A protein surface made mostly of loops poses a particular chemical problem: its exposed peptide groups are already hydrogen-bonded to water, and a partner must compensate for those it buries. The site considered here, on a DUF4325 domain-containing protein from Pseudomonadota, was largely of this kind, with glycines and serines scattered among aromatic and charged residues. The binder was a nanobody of 121 residues.

Target sequence: MKTIYIKDFSKYPGPRYESLGENSGEKFRDSFLIPAIMDNDLVCVDFDGVFGYGSSFLEEAFGGLVRKGISRNKIESLKKNLKSKDPSLTAEVVSYINDALRRI

Starting nanobody: QVQLVESGGGMVQPGGSLRLSCAASGFTLSTDYSRWVRRAPGKGPEWVSTIHTLPGGPSYAESVEGRFTISRDNAKNTLYLQMNSLKPEDTALYYCAKIVESRDYNDRIYWGQGTQVTVSS

Backbone model:
Amino acid sequence: MKTIYIKDFSKYPGPRYESLGENSGEKFRDSFLIPAIMDNDLVCVDFDGVFGYGSSFLEEAFGGLVRKGISRNKIESLKKNLKSKDPSLTAEVVSYINDALRRI
Amino acid sequence: QVQLVESGGGMVQPGGSLRLSCAASGFTLSTDYSRWVRRAPGKGPEWVSTIHTLPGGPSYAESVEGRFTISRDNAKNTLYLQMNSLKPEDTALYYCAKIVESRDYNDRIYWGQGTQVTVSS
Repeated sequence: MKTIYIKDFSKYPGPRYESLGENSGEKFRDSFLIPAIMDNDLVCVDFDGVFGYGSSFLEEAFGGLVRKGISRNKIESLKKNLKSKDPSLTAEVVSYINDALRRI
Repeated sequence: QVQLVESGGGMVQPGGSLRLSCAASGFTLSTDYSRWVRRAPGKGPEWVSTIHTLPGGPSYAESVEGRFTISRDNAKNTLYLQMNSLKPEDTALYYCAKIVESRDYNDRIYWGQGTQVTVSS
């Protein structure tokens, strides 16, 4: 199982697009999350140890997986492997994934 | 202009209480997730508490549950953290952070400079 620690990407994950900053959801999705999902059978994302999350970051990184065509099976597996001491954060991320799934 | 200003920190003996405030301007706290985060000397950021609009009420880190209470005054656009039964382990710089609800391209996390809490004999 591959664990991705968002704190290793940024302590301030905020903007949506890479054009708005290197700490963007687009950059995290494309450079870290998708490669890990494609290279590993099981991926876990750890949300602890950062100062906070922009909703735009979260929606682009995780809702954006759906829009990039990541398979339903991989998306559902990922939803079960979101780790945070703050349960409201994982609930927010799941809501963005589910919203994106409804639109396809 | 969006601003967050933390206040209410100070020095207190073990077992004491403090109430932290985070005054927001330029946006509305009641429509967003709001969090308290702390950073102890030599440590990375640690989540403390979240208030949100979802059913079930606020969430707390295990280390503070039962001792800390997060609340929000929508009329004053202010987030609070009531800290009771303080321990030396609670010594840290405390920050409030706003999670922006918008899908807008202006995806900023807004931070204050923090307010210091020191618990020592």

All structures and outcomes below were computed, not measured. Numbering runs sequentially along each chain and follows no antibody scheme. Every replacement was made in the nanobody, and each variant was compared with its parent, the best design up to that point.

Thr50Asn in CDR2, together with Asp107His in CDR3, was predicted to weaken binding. The pair introduced an amide in place of a hydroxyl and an imidazole in place of a carboxylate. Neither parent nor variant could be placed reliably on the target, so no contact explained the loss.

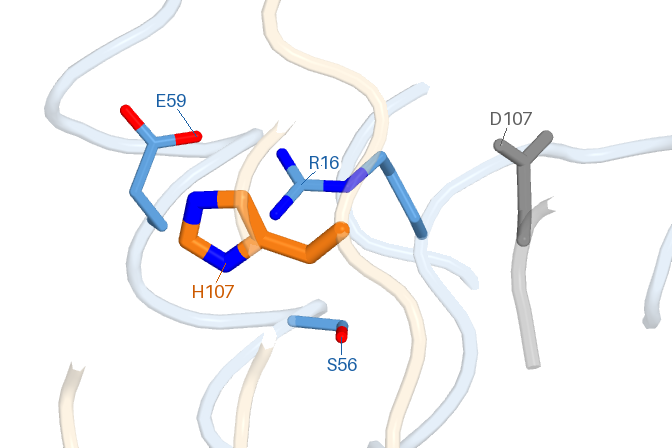
Asp107His near target Arg16, Ser56 and Glu59, with the parent overlaid on the variant's pose; close-ups show the old side chain gray, the new one orange and target residues blue. Only one of the repeated predictions is pictured each time, with dashes for its possible hydrogen bonds; the description keeps to bonds found in a majority of the models.

With Glu101Ser in CDR3, predicted binding held roughly steady. Removing the negative charge left the binding geometry uncertain, and the starting design remained the parent.

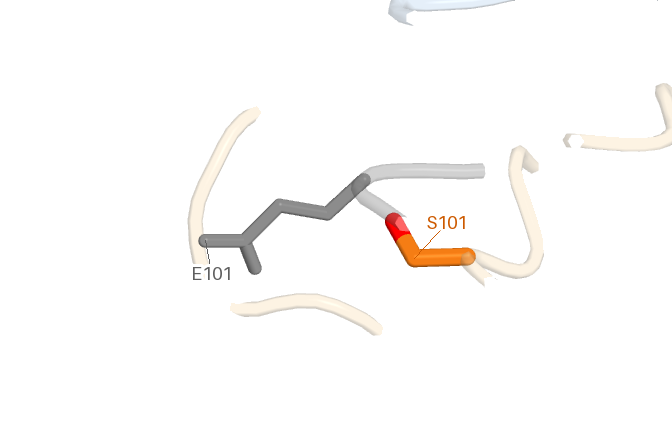
Glu101Ser, with the parent overlaid on the variant's pose and no target residue near enough to draw.

The Arg35Ser variant, altered in CDR1, was judged worse than the parent in predicted binding. A long cationic side chain was lost, but without a dependable complex its partners could not be identified.

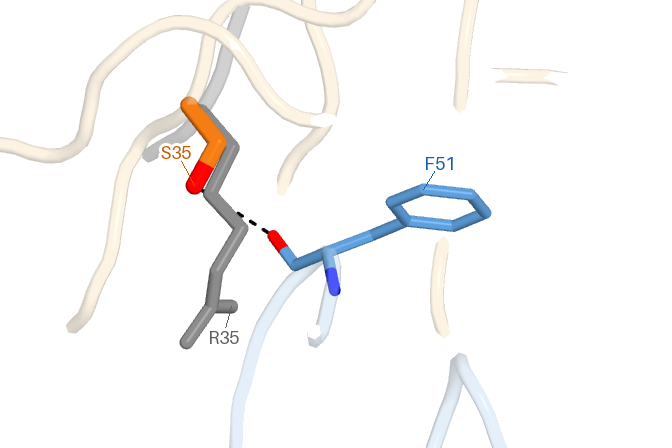
Arg35Ser near target Phe51, with the parent overlaid on the variant's pose.

For Arg35Ser combined with Val100Asp in CDR3, the computed outcome was a binder likely looser than the parent. The added carboxylate did not rescue the serine replacement, and the orientation on the target stayed unresolved.

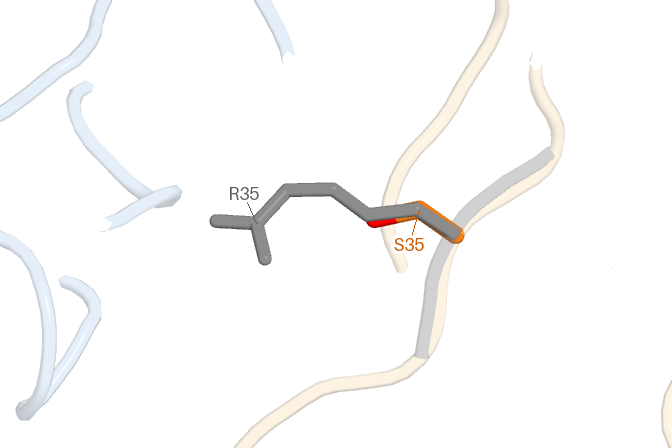
Arg35Ser in the double variant, with the parent overlaid and no target residue near enough to draw.

Ser59Tyr in CDR2 and Arg108Lys in CDR3 were together predicted to strengthen binding greatly. A well-defined complex emerged, in which the tyrosine ring lay against target Pro87 and Ser88, while the lysine made no persistent contact with the target. Aromatic rings often pair well with proline, but this variant alone could not apportion the gain. Both replacements passed into the new parent.

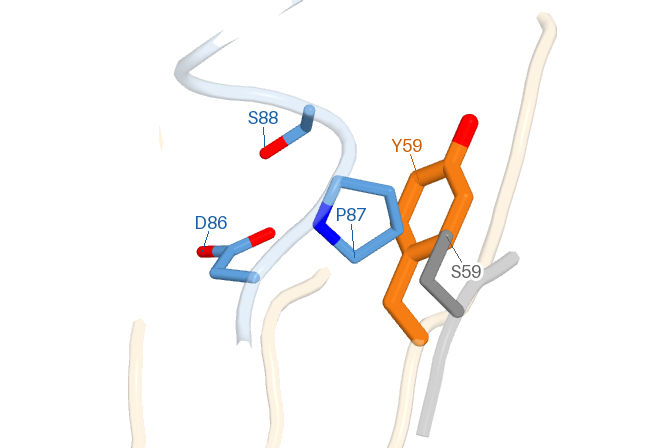
Ser59Tyr beside target Asp86, Pro87 and Ser88.

With Asn106Val in CDR3, predicted binding weakened sharply. The asparagine had rested against target Leu20, whereas the variant had no reliable placement. Although valine might seem a natural partner for leucine, its branching near the backbone may have disfavored the required loop shape.

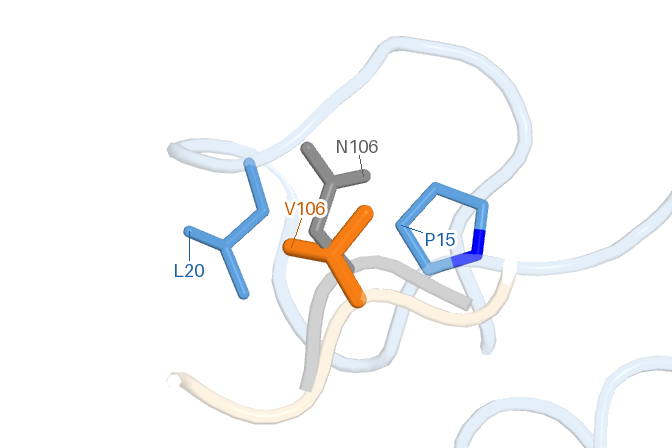
Asn106Val near target Pro15 and Leu20.

The variant carrying Ile99Arg and Ile109Trp, both in CDR3, was judged far worse in modelled binding. In the parent, Ile99 had met target Tyr53, and Ile109 had fitted against target Tyr12, Phe51, Gly52 and Tyr53. No credible complex survived. A charge and a bulky indole were plausibly ill suited to this aromatic patch, though their effects were not separated.

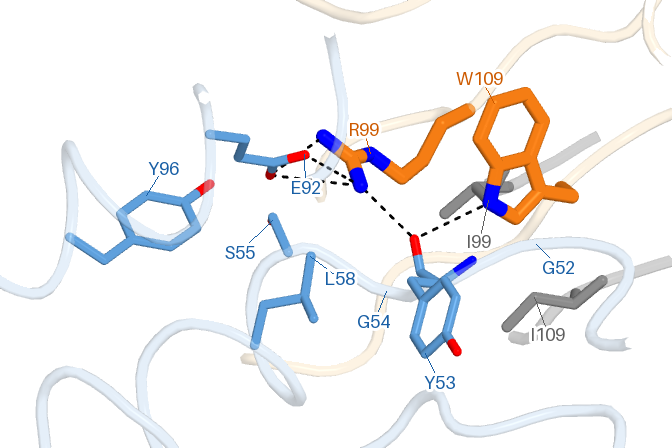
Ile99Arg and Ile109Trp, with target residues including Gly52, Tyr53 and Gly54.

For Tyr105Ile in CDR3, the prediction was a binder likely looser than the parent. The main-chain hydrogen bond to the backbone of target Arg16 persisted, but packing against target Arg16 and Tyr17 disappeared. Farther away, binder Arg35 lost its hydrogen bond to target Phe51 and its contact with target Gly52, and binder Ile109 parted from that same phenylalanine. These wider losses suggested that a β-branched residue had distorted the loop.

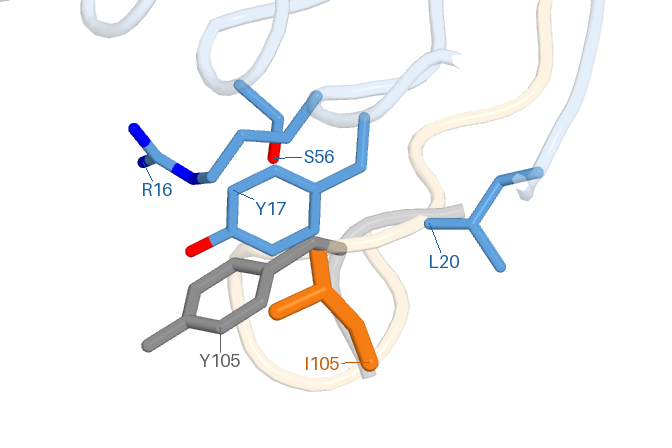
Tyr105Ile among target Arg16, Tyr17, Leu20 and Ser56.

Tyr59Ala left predicted binding essentially unchanged, and the parent was retained. Alanine gave up the ring's contacts with target Pro87 and Ser88 and formed no lasting ones of its own. That packing therefore appeared dispensable, which pointed indirectly to Arg108Lys in the earlier gain.

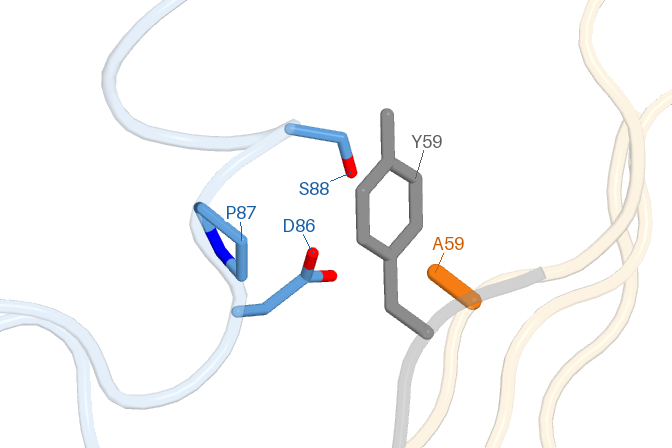
Tyr59Ala beside target Asp86, Pro87 and Ser88.

With Asp104Val and Asn106Phe in CDR3, computed binding fell steeply. The aspartate had only grazed target Leu20, while the asparagine had packed against it. Offering that leucine two hydrophobic neighbors left the complex undefined, perhaps because the polar residues had helped to shape the loop. Either replacement could have been responsible.

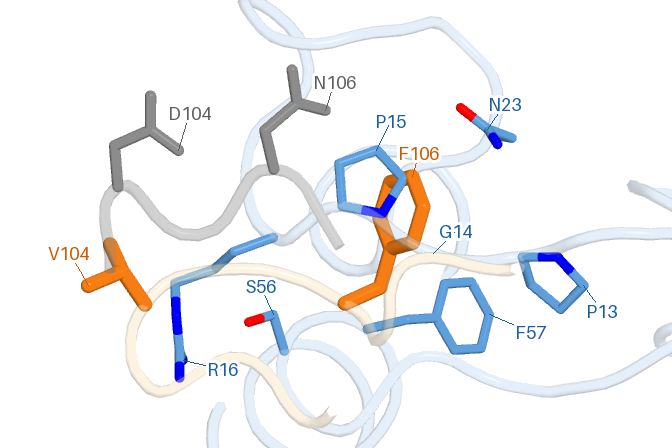
Asp104Val and Asn106Phe overlaid on the parent's pose, near target residues including Pro13, Pro15 and Arg16.

The Tyr33Phe variant, altered in CDR1, was judged far worse than the parent in predicted binding. Both rings made only marginal contact with target Glu92, so direct contacts did not account for the size of the loss. Binder Arg35, however, lost its hydrogen bond to the backbone of target Phe51, hinting that the tyrosine hydroxyl helped to organize nearby groups.

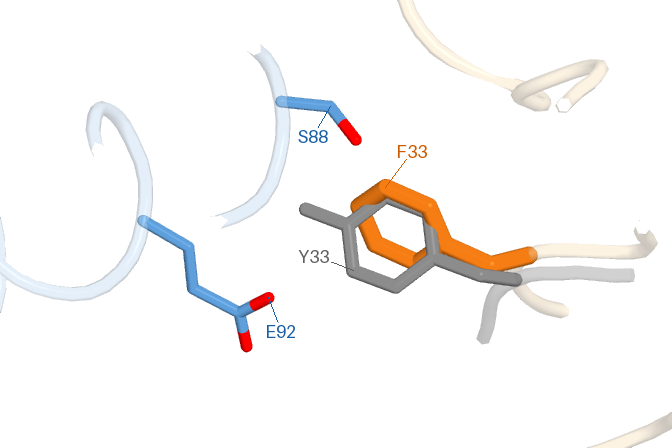
Tyr33Phe near target Ser88 and Glu92.

For Arg35Ser, now made in the improved parent, the computed result was a binder likely to be much looser. Arginine had formed a salt bridge with target Asp86, hydrogen-bonded to the backbone of target Val50 and Phe51, and lain against target Gly52. Serine kept only the bond to Phe51, presumably lacking the reach and charge to bridge both loops.

The nanobody also shifted. Its framework Pro45 left target Lys11 and Gly49, and its Trp47 lost a hydrogen bond to target Asp86. New packing, of Trp47 on target Phe51 and of binder Tyr59 on target Lys85 and Asp86, did not compensate.

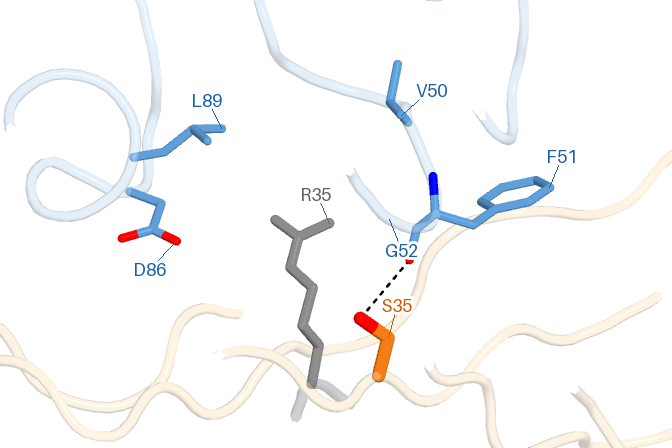
Arg35Ser among target Val50, Phe51, Gly52, Asp86 and Leu89.

Glu101Leu and Tyr105Glu were together predicted to weaken binding. Leucine could not keep the hydrogen bond from position 101 to target Ser55 and merely brushed that residue. The new glutamate preserved the tyrosine's contacts while adding a salt bridge to target Arg16 and a hydrogen bond to target Ser56. The lost bond, or the cost of desolvating the new charge, may have outweighed these additions.

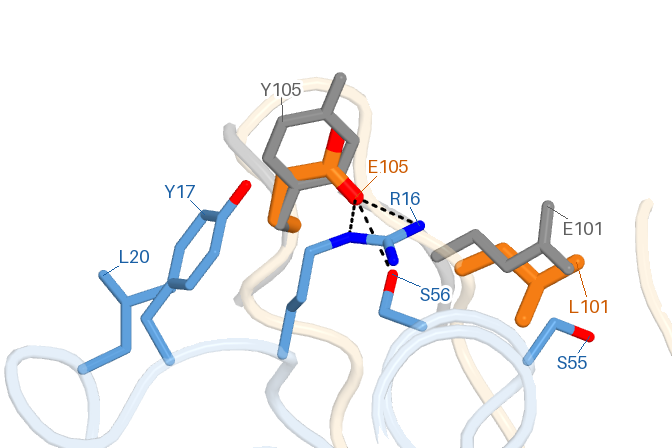
Glu101Leu and Tyr105Glu, with target residues including Arg16, Ser55 and Ser56.

With Tyr105Gly, predicted binding improved, and this variant became the parent. Glycine kept only the backbone hydrogen bond with target Arg16. Because it surrendered the same packing on target Arg16 and Tyr17 as isoleucine had, that packing could hardly explain the isoleucine result. More probably the position rewarded backbone freedom, which glycine increases and β-branching restricts.

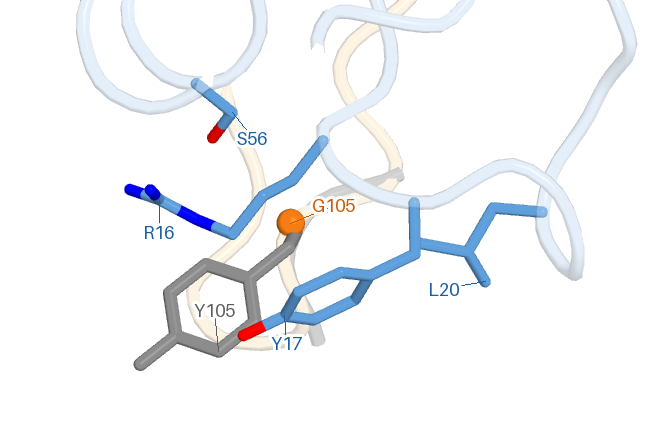
Tyr105Gly among target Arg16, Tyr17, Leu20 and Ser56.

The Asp107Gln variant was judged far worse than this parent in predicted binding. Aspartate had nestled against target Gly14, Gly54 and Ser56, hydrogen-bonding to the backbone of target Ser55 and Ser56 and to the latter's side chain. Such an arrangement is typical of a carboxylate held by backbone NH groups. With the longer, neutral glutamine, no trustworthy complex was obtained.

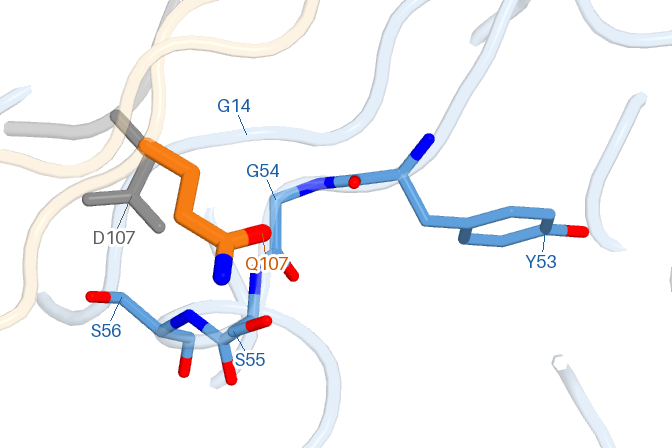
Asp107Gln overlaid on the parent's pose, near target Gly14, Gly54, Ser55 and Ser56.

For Gly105Trp with Asp107Ile, the prediction was a binder likely far looser than the parent. Its position on the target became indeterminate. Isoleucine's side chain could accept none of the aspartate's hydrogen bonds, and tryptophan removed the glycine's flexibility, so both may have contributed.

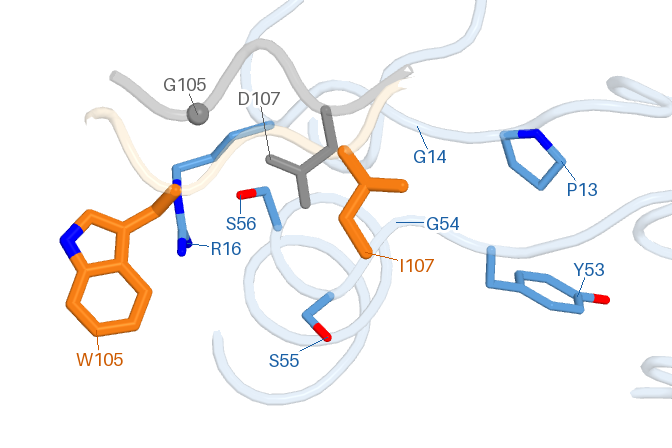
Gly105Trp and Asp107Ile overlaid on the parent's pose, near target residues including Arg16, Ser55 and Ser56.

Asp107Thr was predicted to weaken binding severely, and again no settled binding mode remained. Threonine is small and polar, but its neutral hydroxyl apparently could not stand in for the carboxylate at target Ser55 and Ser56.

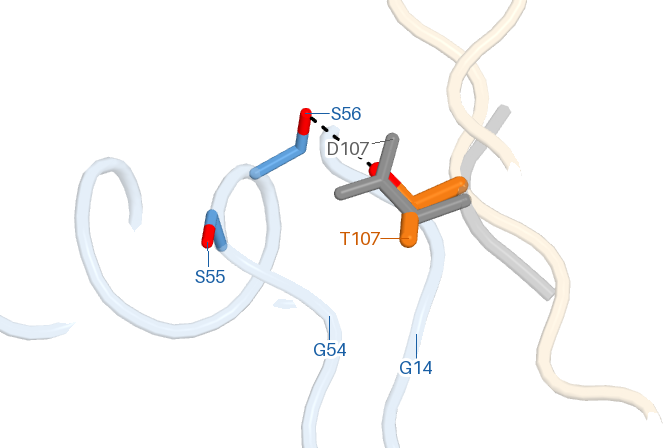
Asp107Thr near target Gly14, Gly54, Ser55 and Ser56.

With Thr50Ser and Tyr59Ser in CDR2, predicted binding improved, and both were kept. Binder Ser50 preserved threonine's hydrogen bond to target Asp86. Binder Ser59 gave up the packing on target Pro87 and Ser88 and only skimmed Asp86, to which binder Trp47 lost its hydrogen bond. The contacts did not explain the gain, although smaller side chains may have eased the fit against this loop.

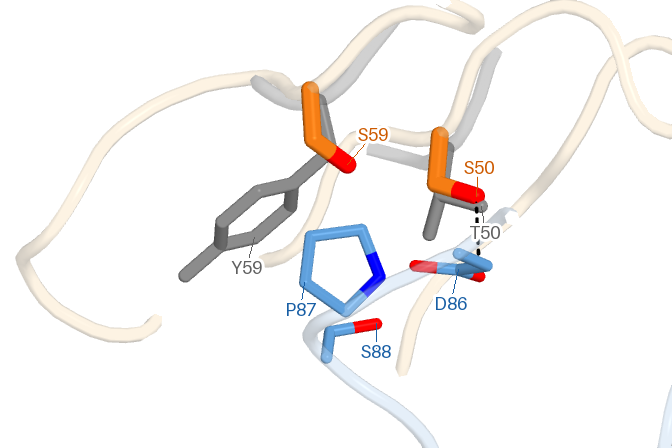
Thr50Ser and Tyr59Ser beside target Asp86, Pro87 and Ser88.

This variant was the best overall, with a confidently modelled interface and far better predicted binding than the start. Position 59 having returned to serine, its net replacements were Thr50Ser, Tyr105Gly and Arg108Lys.

Final nanobody: QVQLVESGGGMVQPGGSLRLSCAASGFTLSTDYSRWVRRAPGKGPEWVSSIHTLPGGPSYAESVEGRFTISRDNAKNTLYLQMNSLKPEDTALYYCAKIVESRDGNDKIYWGQGTQVTVSS

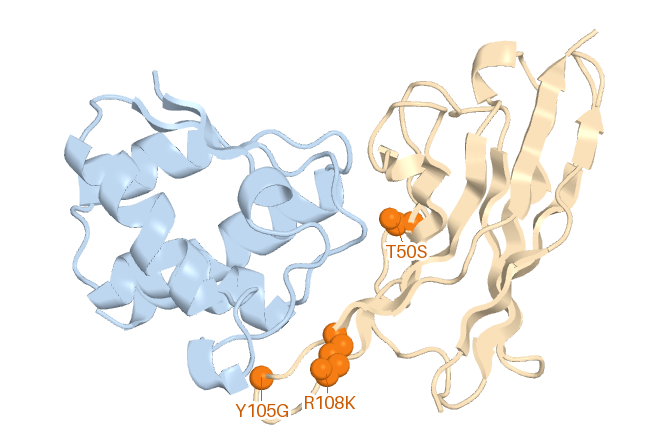
The final complex, with the target pale blue, the binder pale orange and side chains differing from the start as orange spheres.

The predictions thus favored a binder with two charged anchors that engaged the target's backbone: aspartate at 107 for target Ser55 and Ser56, and arginine at 35 to link target Phe51 with Asp86. Isoleucines at binder positions 99 and 109 covered the aromatic patch of target Tyr12, Phe51 and Tyr53, joined by framework Val37, Pro45, Tyr95 and Trp111, which were never varied. Around this core, the preferred binder had glycine at 105 against the backbone of target Arg16, asparagine at 106 beside target Leu20, tyrosine at 33, and small hydroxyl residues in CDR2 near target Asp86. The evidence for binder Glu101 and Lys108 was less direct. The predictions disfavored neutralizing either anchor, removing the hydroxyl at 33, placing β-branched residues at 105 or 106, and bringing charge and bulk together onto the aromatic patch.